Student: The target is a DUF6894 domain-containing protein from Sphingopyxis: MPRYFFHSSSGQRELDDEGVELRDTDAARVEAARYAGHLLGDNPELINDVDTLRVEVTDEDGCLCCAVLVATVDARRKIERPSPQV

The starting nanobody, numbered sequentially along its chain, is: EVQLVESGGGLVQPGGSLTLSCAASGSISSFTYMAWYRQAPGKKRELVAGIYKNGDTEYMDSVKGRFTISRDNAKNSVYLQMNSLRAEDTAVYYCAALEFTSRGIRQYWGQGTLVTVSS

All structures and effects on binding here are computed, not measured.

How do serine in place of the binder's Leu98 and arginine in place of Phe100 alter recognition of the target?

Tutor: Predicted recognition worsens. In the binder's CDR3 loop, Leu98 rests on target Val20, and Phe100 lies against the target helix at Arg34, Tyr35 and His38. The mutant cannot be placed reliably, and neither mutation can be blamed alone.

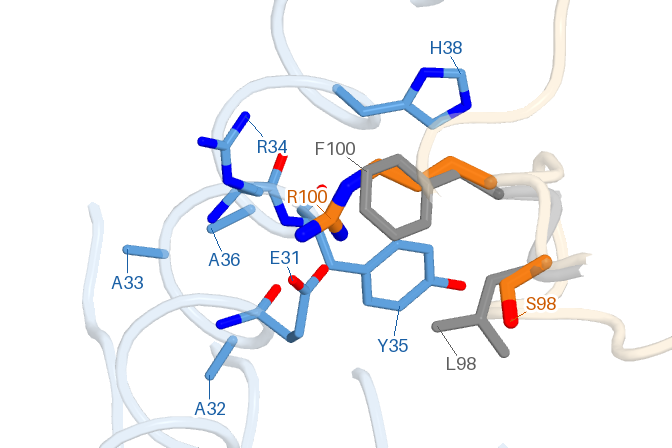
Serine for Leu98 and arginine for Phe100, overlaid on the earlier pose, with old side chains gray, new ones orange and target residues, including Arg34, Tyr35 and His38, blue. Dashes in these pictures mark polar contacts in a single prediction; the description keeps to bonds found in a majority of the models.

Student: Does tryptophan in place of Asn54 make a better or a worse binder?

Tutor: A better binder, as modelled. Asn54, in CDR2, only grazes target Arg34, whereas tryptophan packs against it, probably because a broad ring suits arginine's flat end. This mutant becomes the incumbent, the design to beat.

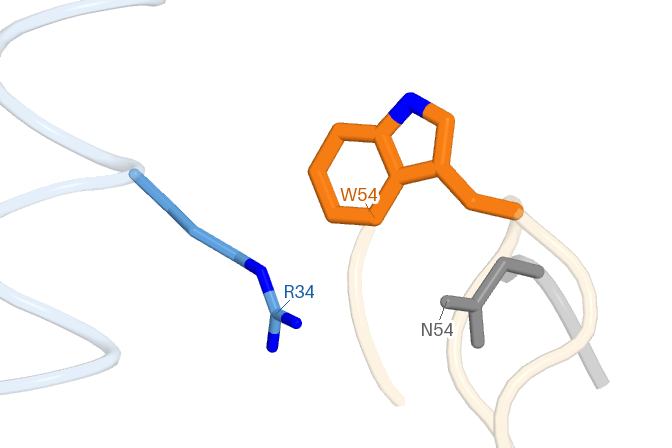
Tryptophan in place of Asn54, with target Arg34.

Student: Briefly: lysine in place of Arg106 and binding?

Tutor: No appreciable predicted effect, so the incumbent stays. This CDR3 residue still lies against target Glu18 but loses its salt bridge. Keeping a positive charge nearby may be enough.

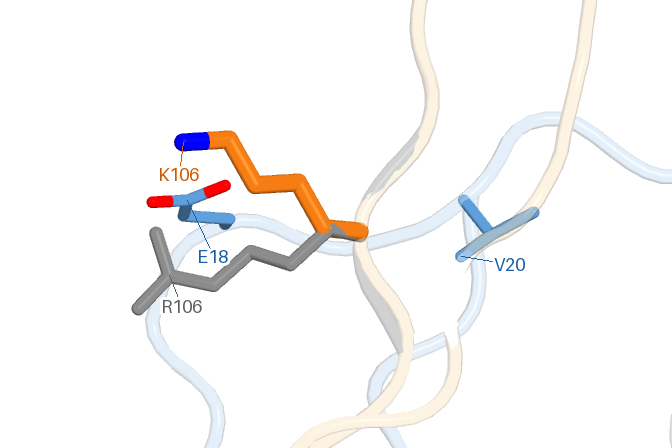
Lysine in place of Arg106, with target Glu18 and Val20.

Student: Say whether arginine in place of Thr32 raises binding.

Tutor: It doesn't; predicted binding is flat. This CDR1 position trades a faint contact with target Arg34 for one with His38, and binder Gln107 stops packing against target Glu21. Thr32 stays.

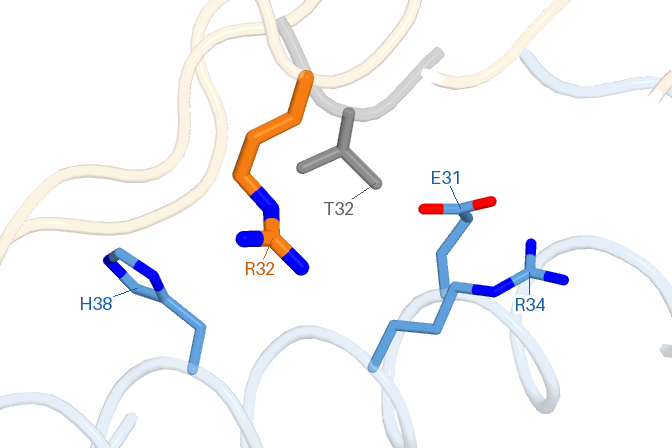
Arginine in place of Thr32, with target Glu31, Arg34 and His38.

Student: State whether tyrosine in place of Phe100 is favourable or unfavourable for binding.

Tutor: Favourable, by prediction. The ring keeps its place against target Arg34, Tyr35 and His38 and adds a hydrogen bond to Glu31, so tyrosine's hydroxyl likely explains the gain. The incumbent now carries Trp54 and Tyr100.

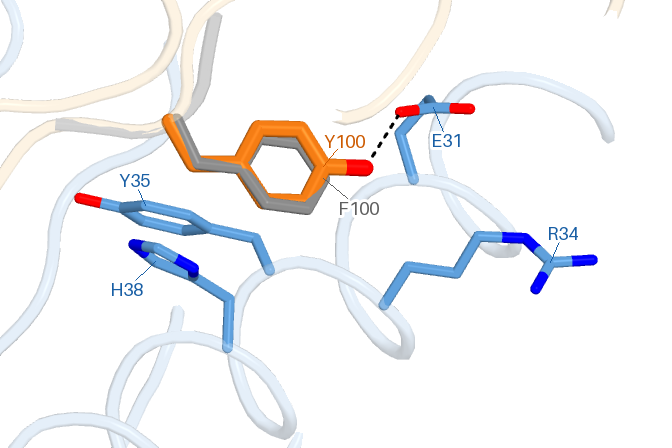
Tyrosine in place of Phe100, with target Glu31, Arg34, Tyr35 and His38.

Student: How do valine in place of Leu98 and serine in place of Tyr100 alter recognition?

Tutor: Predicted recognition worsens sharply, and no dependable pose emerges. Leu98 only skims target Val20 and Glu31 in the incumbent, so losing the tyrosine's packing and hydrogen bond seems the likelier cause, though the mutations are not separated.

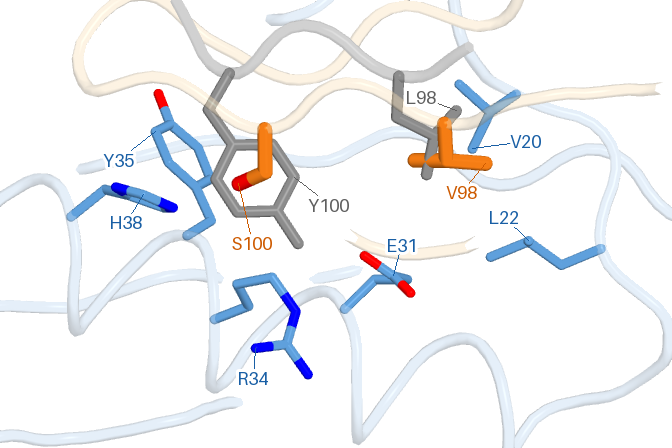
Valine for Leu98 and serine for Tyr100, with target Val20, Glu31, Arg34 and Tyr35.

Student: Is the binder better or worse with aspartate in place of Thr32?

Tutor: Far better, in the predictions. Thr32 has no stable target contact in the incumbent, and aspartate merely brushes target His38, while binder Arg45 gains packing against target Met1. These contacts hardly explain so large a gain. Asp32 joins the incumbent.

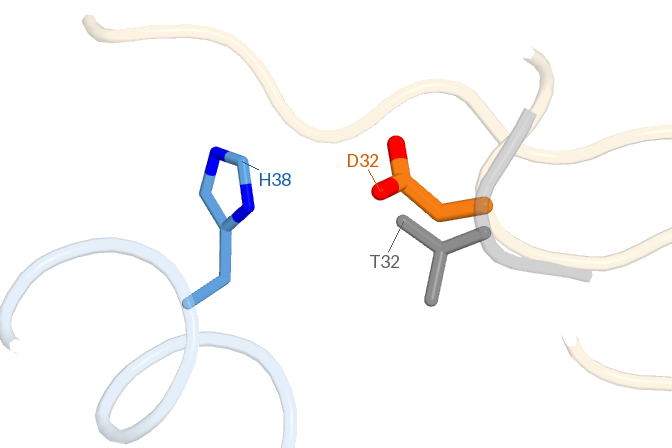
Aspartate in place of Thr32, with target His38.

Student: Briefly: arginine in place of Leu98 and binding?

Tutor: Essentially no computed effect. Arginine packs against target Val20 and Glu31, which leucine scarcely reaches, and forms a salt bridge with Glu31. Binder Tyr100 and Ile105 also settle against that glutamate. The added contacts bring no evident benefit here, so the incumbent stands.

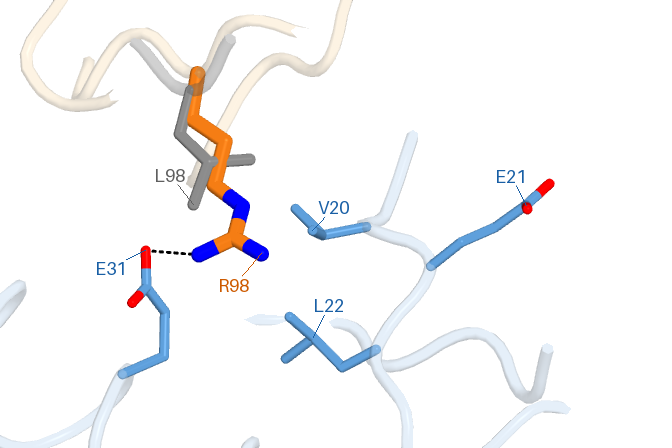
Arginine in place of Leu98, with target Val20 and Glu31.

Student: Say whether lysine in place of Leu98, with methionine in place of Tyr100, raises binding.

Tutor: It doesn't; it greatly lowers predicted binding. Lysine forms a salt bridge with target Glu31, and methionine still covers the helix. But the hydrogen bonds from binder Tyr100 and Tyr52 to Glu31 disappear, as does binder Trp109's packing on target Met1. Those losses may outweigh the new contacts.

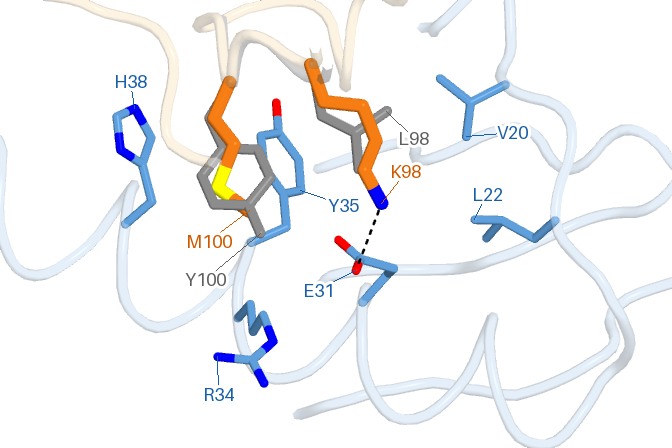
Lysine for Leu98 and methionine for Tyr100, with target Glu31, Arg34, Tyr35 and His38.

Student: Is glycine in place of Trp54, with proline in place of Arg106, favourable or unfavourable?

Tutor: Strongly unfavourable, as modelled, with no trustworthy pose. The pair removes both the ring on target Arg34 and the charge facing target Glu18. Either mutation might also disturb its loop, since glycine loosens a backbone and proline constrains it.

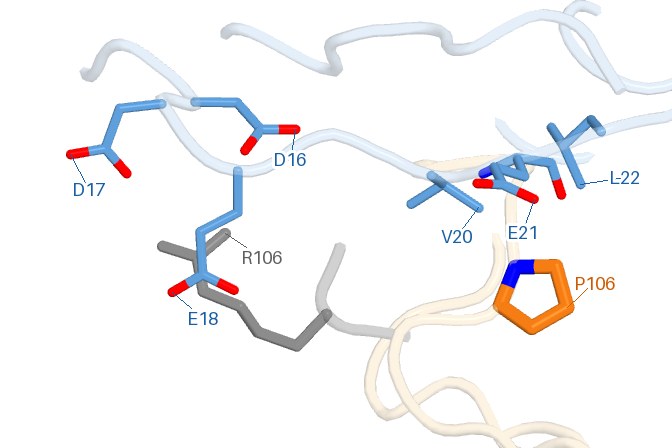
Proline in place of Arg106, overlaid on the earlier pose, with target Asp16, Asp17 and Glu18.

Student: How does glutamine in place of Arg106 alter recognition?

Tutor: Predicted recognition worsens. Glutamine loses the salt bridge and hardly reaches target Glu18, and binder Arg45 leaves target Met1. Since lysine is tolerated, this acidic target loop appears to prefer a positive partner.

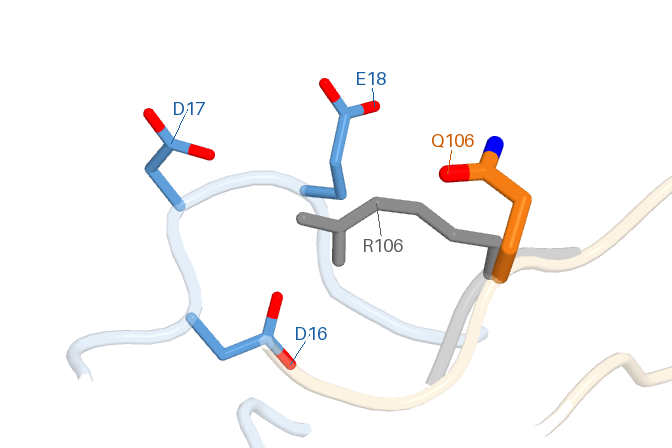
Glutamine in place of Arg106, with target Asp16, Asp17 and Glu18.

Student: Does leucine in place of Ile105 give a better or a worse binder?

Tutor: A much worse one, by prediction. Both residues sit against target Phe6, Val20 and Tyr35, and binder Leu98 even gains packing on Val20, so the contacts don't explain it. Perhaps isoleucine's branch near the backbone fits this hydrophobic patch more closely.

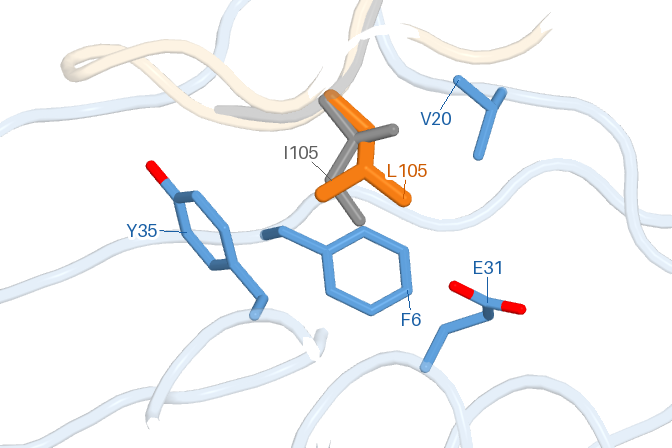
Leucine in place of Ile105, with target Phe6, Val20 and Tyr35.

Student: Briefly: asparagine in place of Trp54, plus arginine in place of Leu98, and binding?

Tutor: The pair improves predicted binding. Arg98 again packs against target Val20 and bridges to Glu31, while Asn54 only grazes target Arg34 and binder Tyr52 loses its hydrogen bond to that residue. Arg98 is neutral alongside Trp54, so the best residue at 54 seems to depend on the rest of the binder, for reasons the contacts leave unclear. The incumbent now has Asp32, Arg98 and Tyr100, with Asn54 restored.

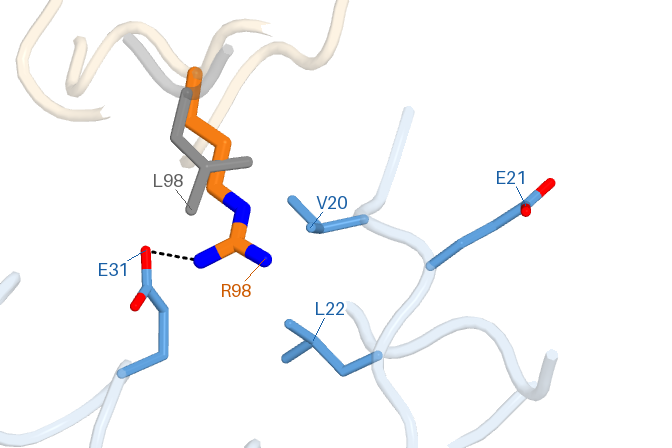
Arginine in place of Leu98, with target Val20, Glu21, Leu22 and Glu31.

Student: Say whether proline in place of Asp32 raises binding.

Tutor: It doesn't; computed binding falls. The light touch on target His38 goes, along with binder Arg98's packing on target Val20 and binder Gln107's hydrogen bond to the backbone of target Glu21. Position 32 may therefore act indirectly.

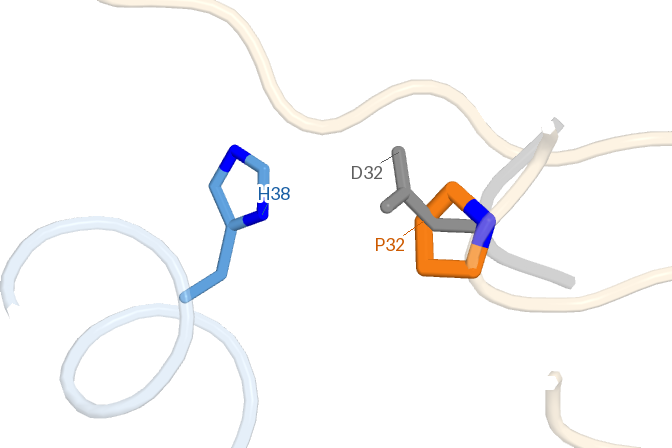
Proline in place of Asp32, with target His38.

Student: State whether tyrosine in place of Arg106 is favourable or unfavourable.

Tutor: Very unfavourable, in the predictions. Tyrosine lies against target Glu18 but cannot form the salt bridge. Binder Gln107 also loses its hydrogen bond to target Glu21, although others appear elsewhere. Again, the missing positive charge is a plausible cause.

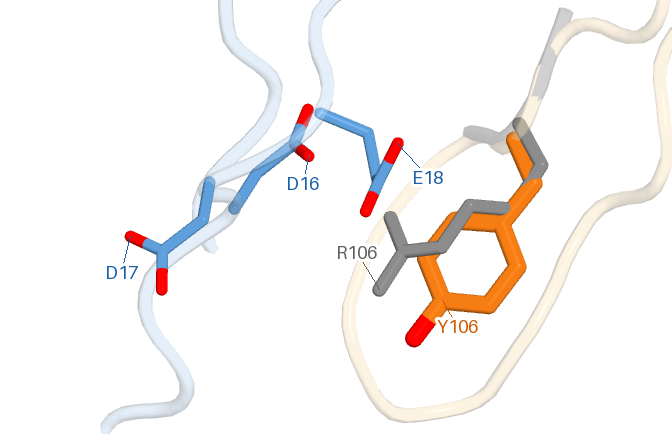
Tyrosine in place of Arg106, with target Asp16, Asp17 and Glu18.

Student: How do tyrosine in place of Gly104 and valine in place of Ile105 alter recognition?

Tutor: Modelled recognition worsens greatly. Tyr104 takes over the target patch of Phe6, Val20, Glu31 and Tyr35 from Ile105, leaving valine just brushing Val20. It also hydrogen-bonds to Glu31, while binder Arg98 and Tyr52 lose their bonds there. The bulky ring may displace better partners, but valine could share the blame.

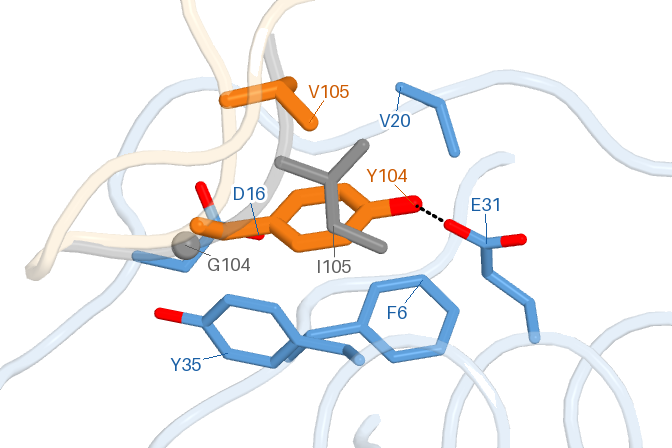
Tyrosine for Gly104 and valine for Ile105, with target Phe6, Val20, Glu31 and Tyr35.

Student: Do valine in place of Arg98 and asparagine in place of Tyr100 make a better or a worse binder?

Tutor: A far worse one, as computed. Asparagine still contacts the helix and hydrogen-bonds to target Glu31, but valine cannot keep the salt bridge. The pose shifts, bringing binder Asp32 near the like-charged Glu31 and breaking binder Asp56's salt bridge with target Arg34. Poorer charge pairing probably contributes.

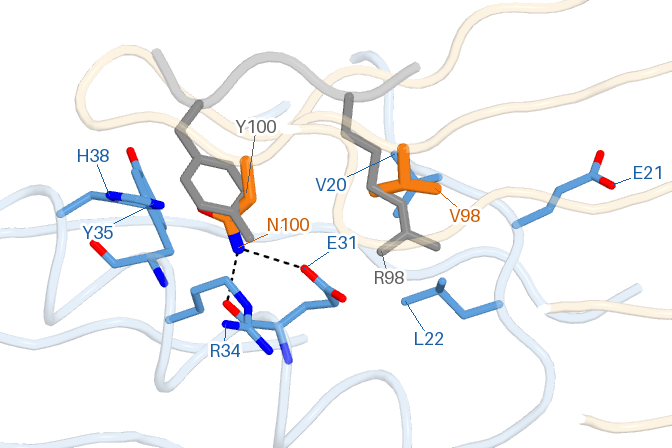
Valine for Arg98 and asparagine for Tyr100, with target Glu31, Arg34, Tyr35 and His38.

Student: Briefly: tyrosine in place of Ile105, plus arginine in place of Gln107, and binding?

Tutor: They severely impair predicted binding. In the incumbent, Ile105 covers the hydrophobic patch, and Gln107 lies along target Val20 and Glu21, bonding to the latter's backbone. Larger residues may not fit, but the mutant's placement is too uncertain to tell.

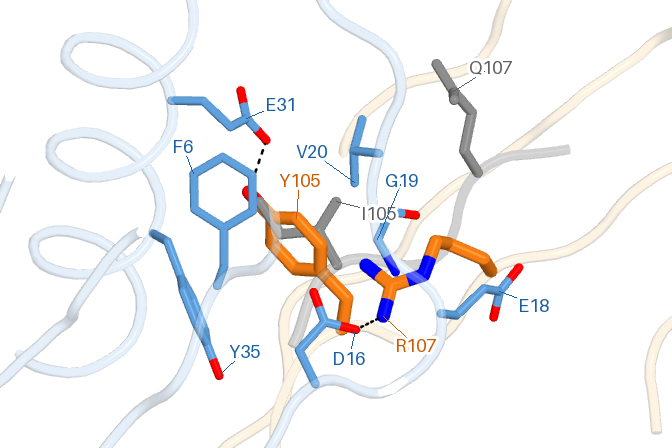
Tyrosine for Ile105 and arginine for Gln107, with target Phe6, Val20 and Tyr35.

Student: Say whether glutamine in place of Asn54 raises binding.

Tutor: It doesn't; predicted binding is about level. The marginal contact with target Arg34 fades, and binder Arg98 loses its packing on target Val20, apparently at little cost. The incumbent stays.

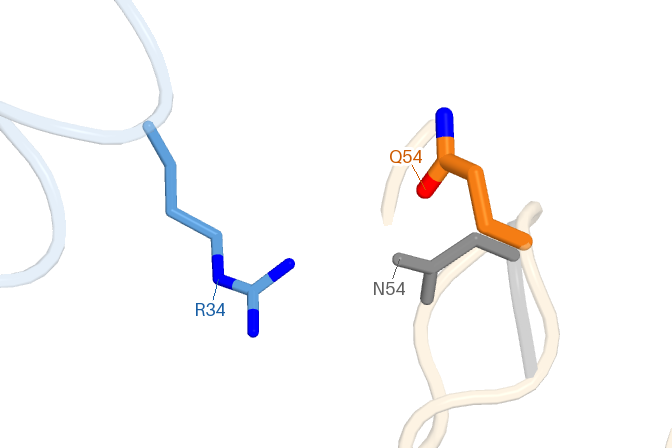
Glutamine in place of Asn54, with target Arg34.

Student: Which design is best overall?

Tutor: The one with aspartate in place of Thr32, arginine in place of Leu98 and tyrosine in place of Phe100. Its interface is confidently modelled, and it is predicted to bind far better than the start: EVQLVESGGGLVQPGGSLTLSCAASGSISSFDYMAWYRQAPGKKRELVAGIYKNGDTEYMDSVKGRFTISRDNAKNSVYLQMNSLRAEDTAVYYCAAREYTSRGIRQYWGQGTLVTVSS

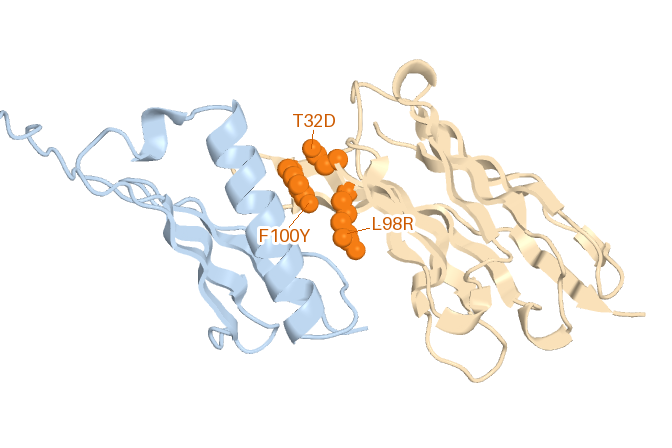
The whole final complex, with the target pale blue, the binder pale orange and side chains that differ from the start as orange spheres.

Student: What does this target want from a binder?

Tutor: The predictions favour an interface carried by CDR3. Tyrosine at 100 covers the target helix and bonds to its Glu31, supported by binder Arg98 and Tyr52. Isoleucine at 105 suits target Phe6, Val20 and Tyr35, and a positive residue at 106 suits target Glu18. Binder Gln107 holds the backbone of target Glu21, while the binder backbone at Thr101 and Gly104 bonds to target Tyr35.

Around that core, binder Asp56 pairs with target Arg34, and aspartate is favoured at 32 despite little direct contact. Position 54 depends on context, with tryptophan helping the starting design and asparagine preferred alongside Arg98.

The predictions argue against an uncharged residue at 106, proline at 32 and even leucine at 105. On the weaker evidence of paired mutations, they also disfavour removing the ring at 100 or adding bulk at 104, 105 and 107.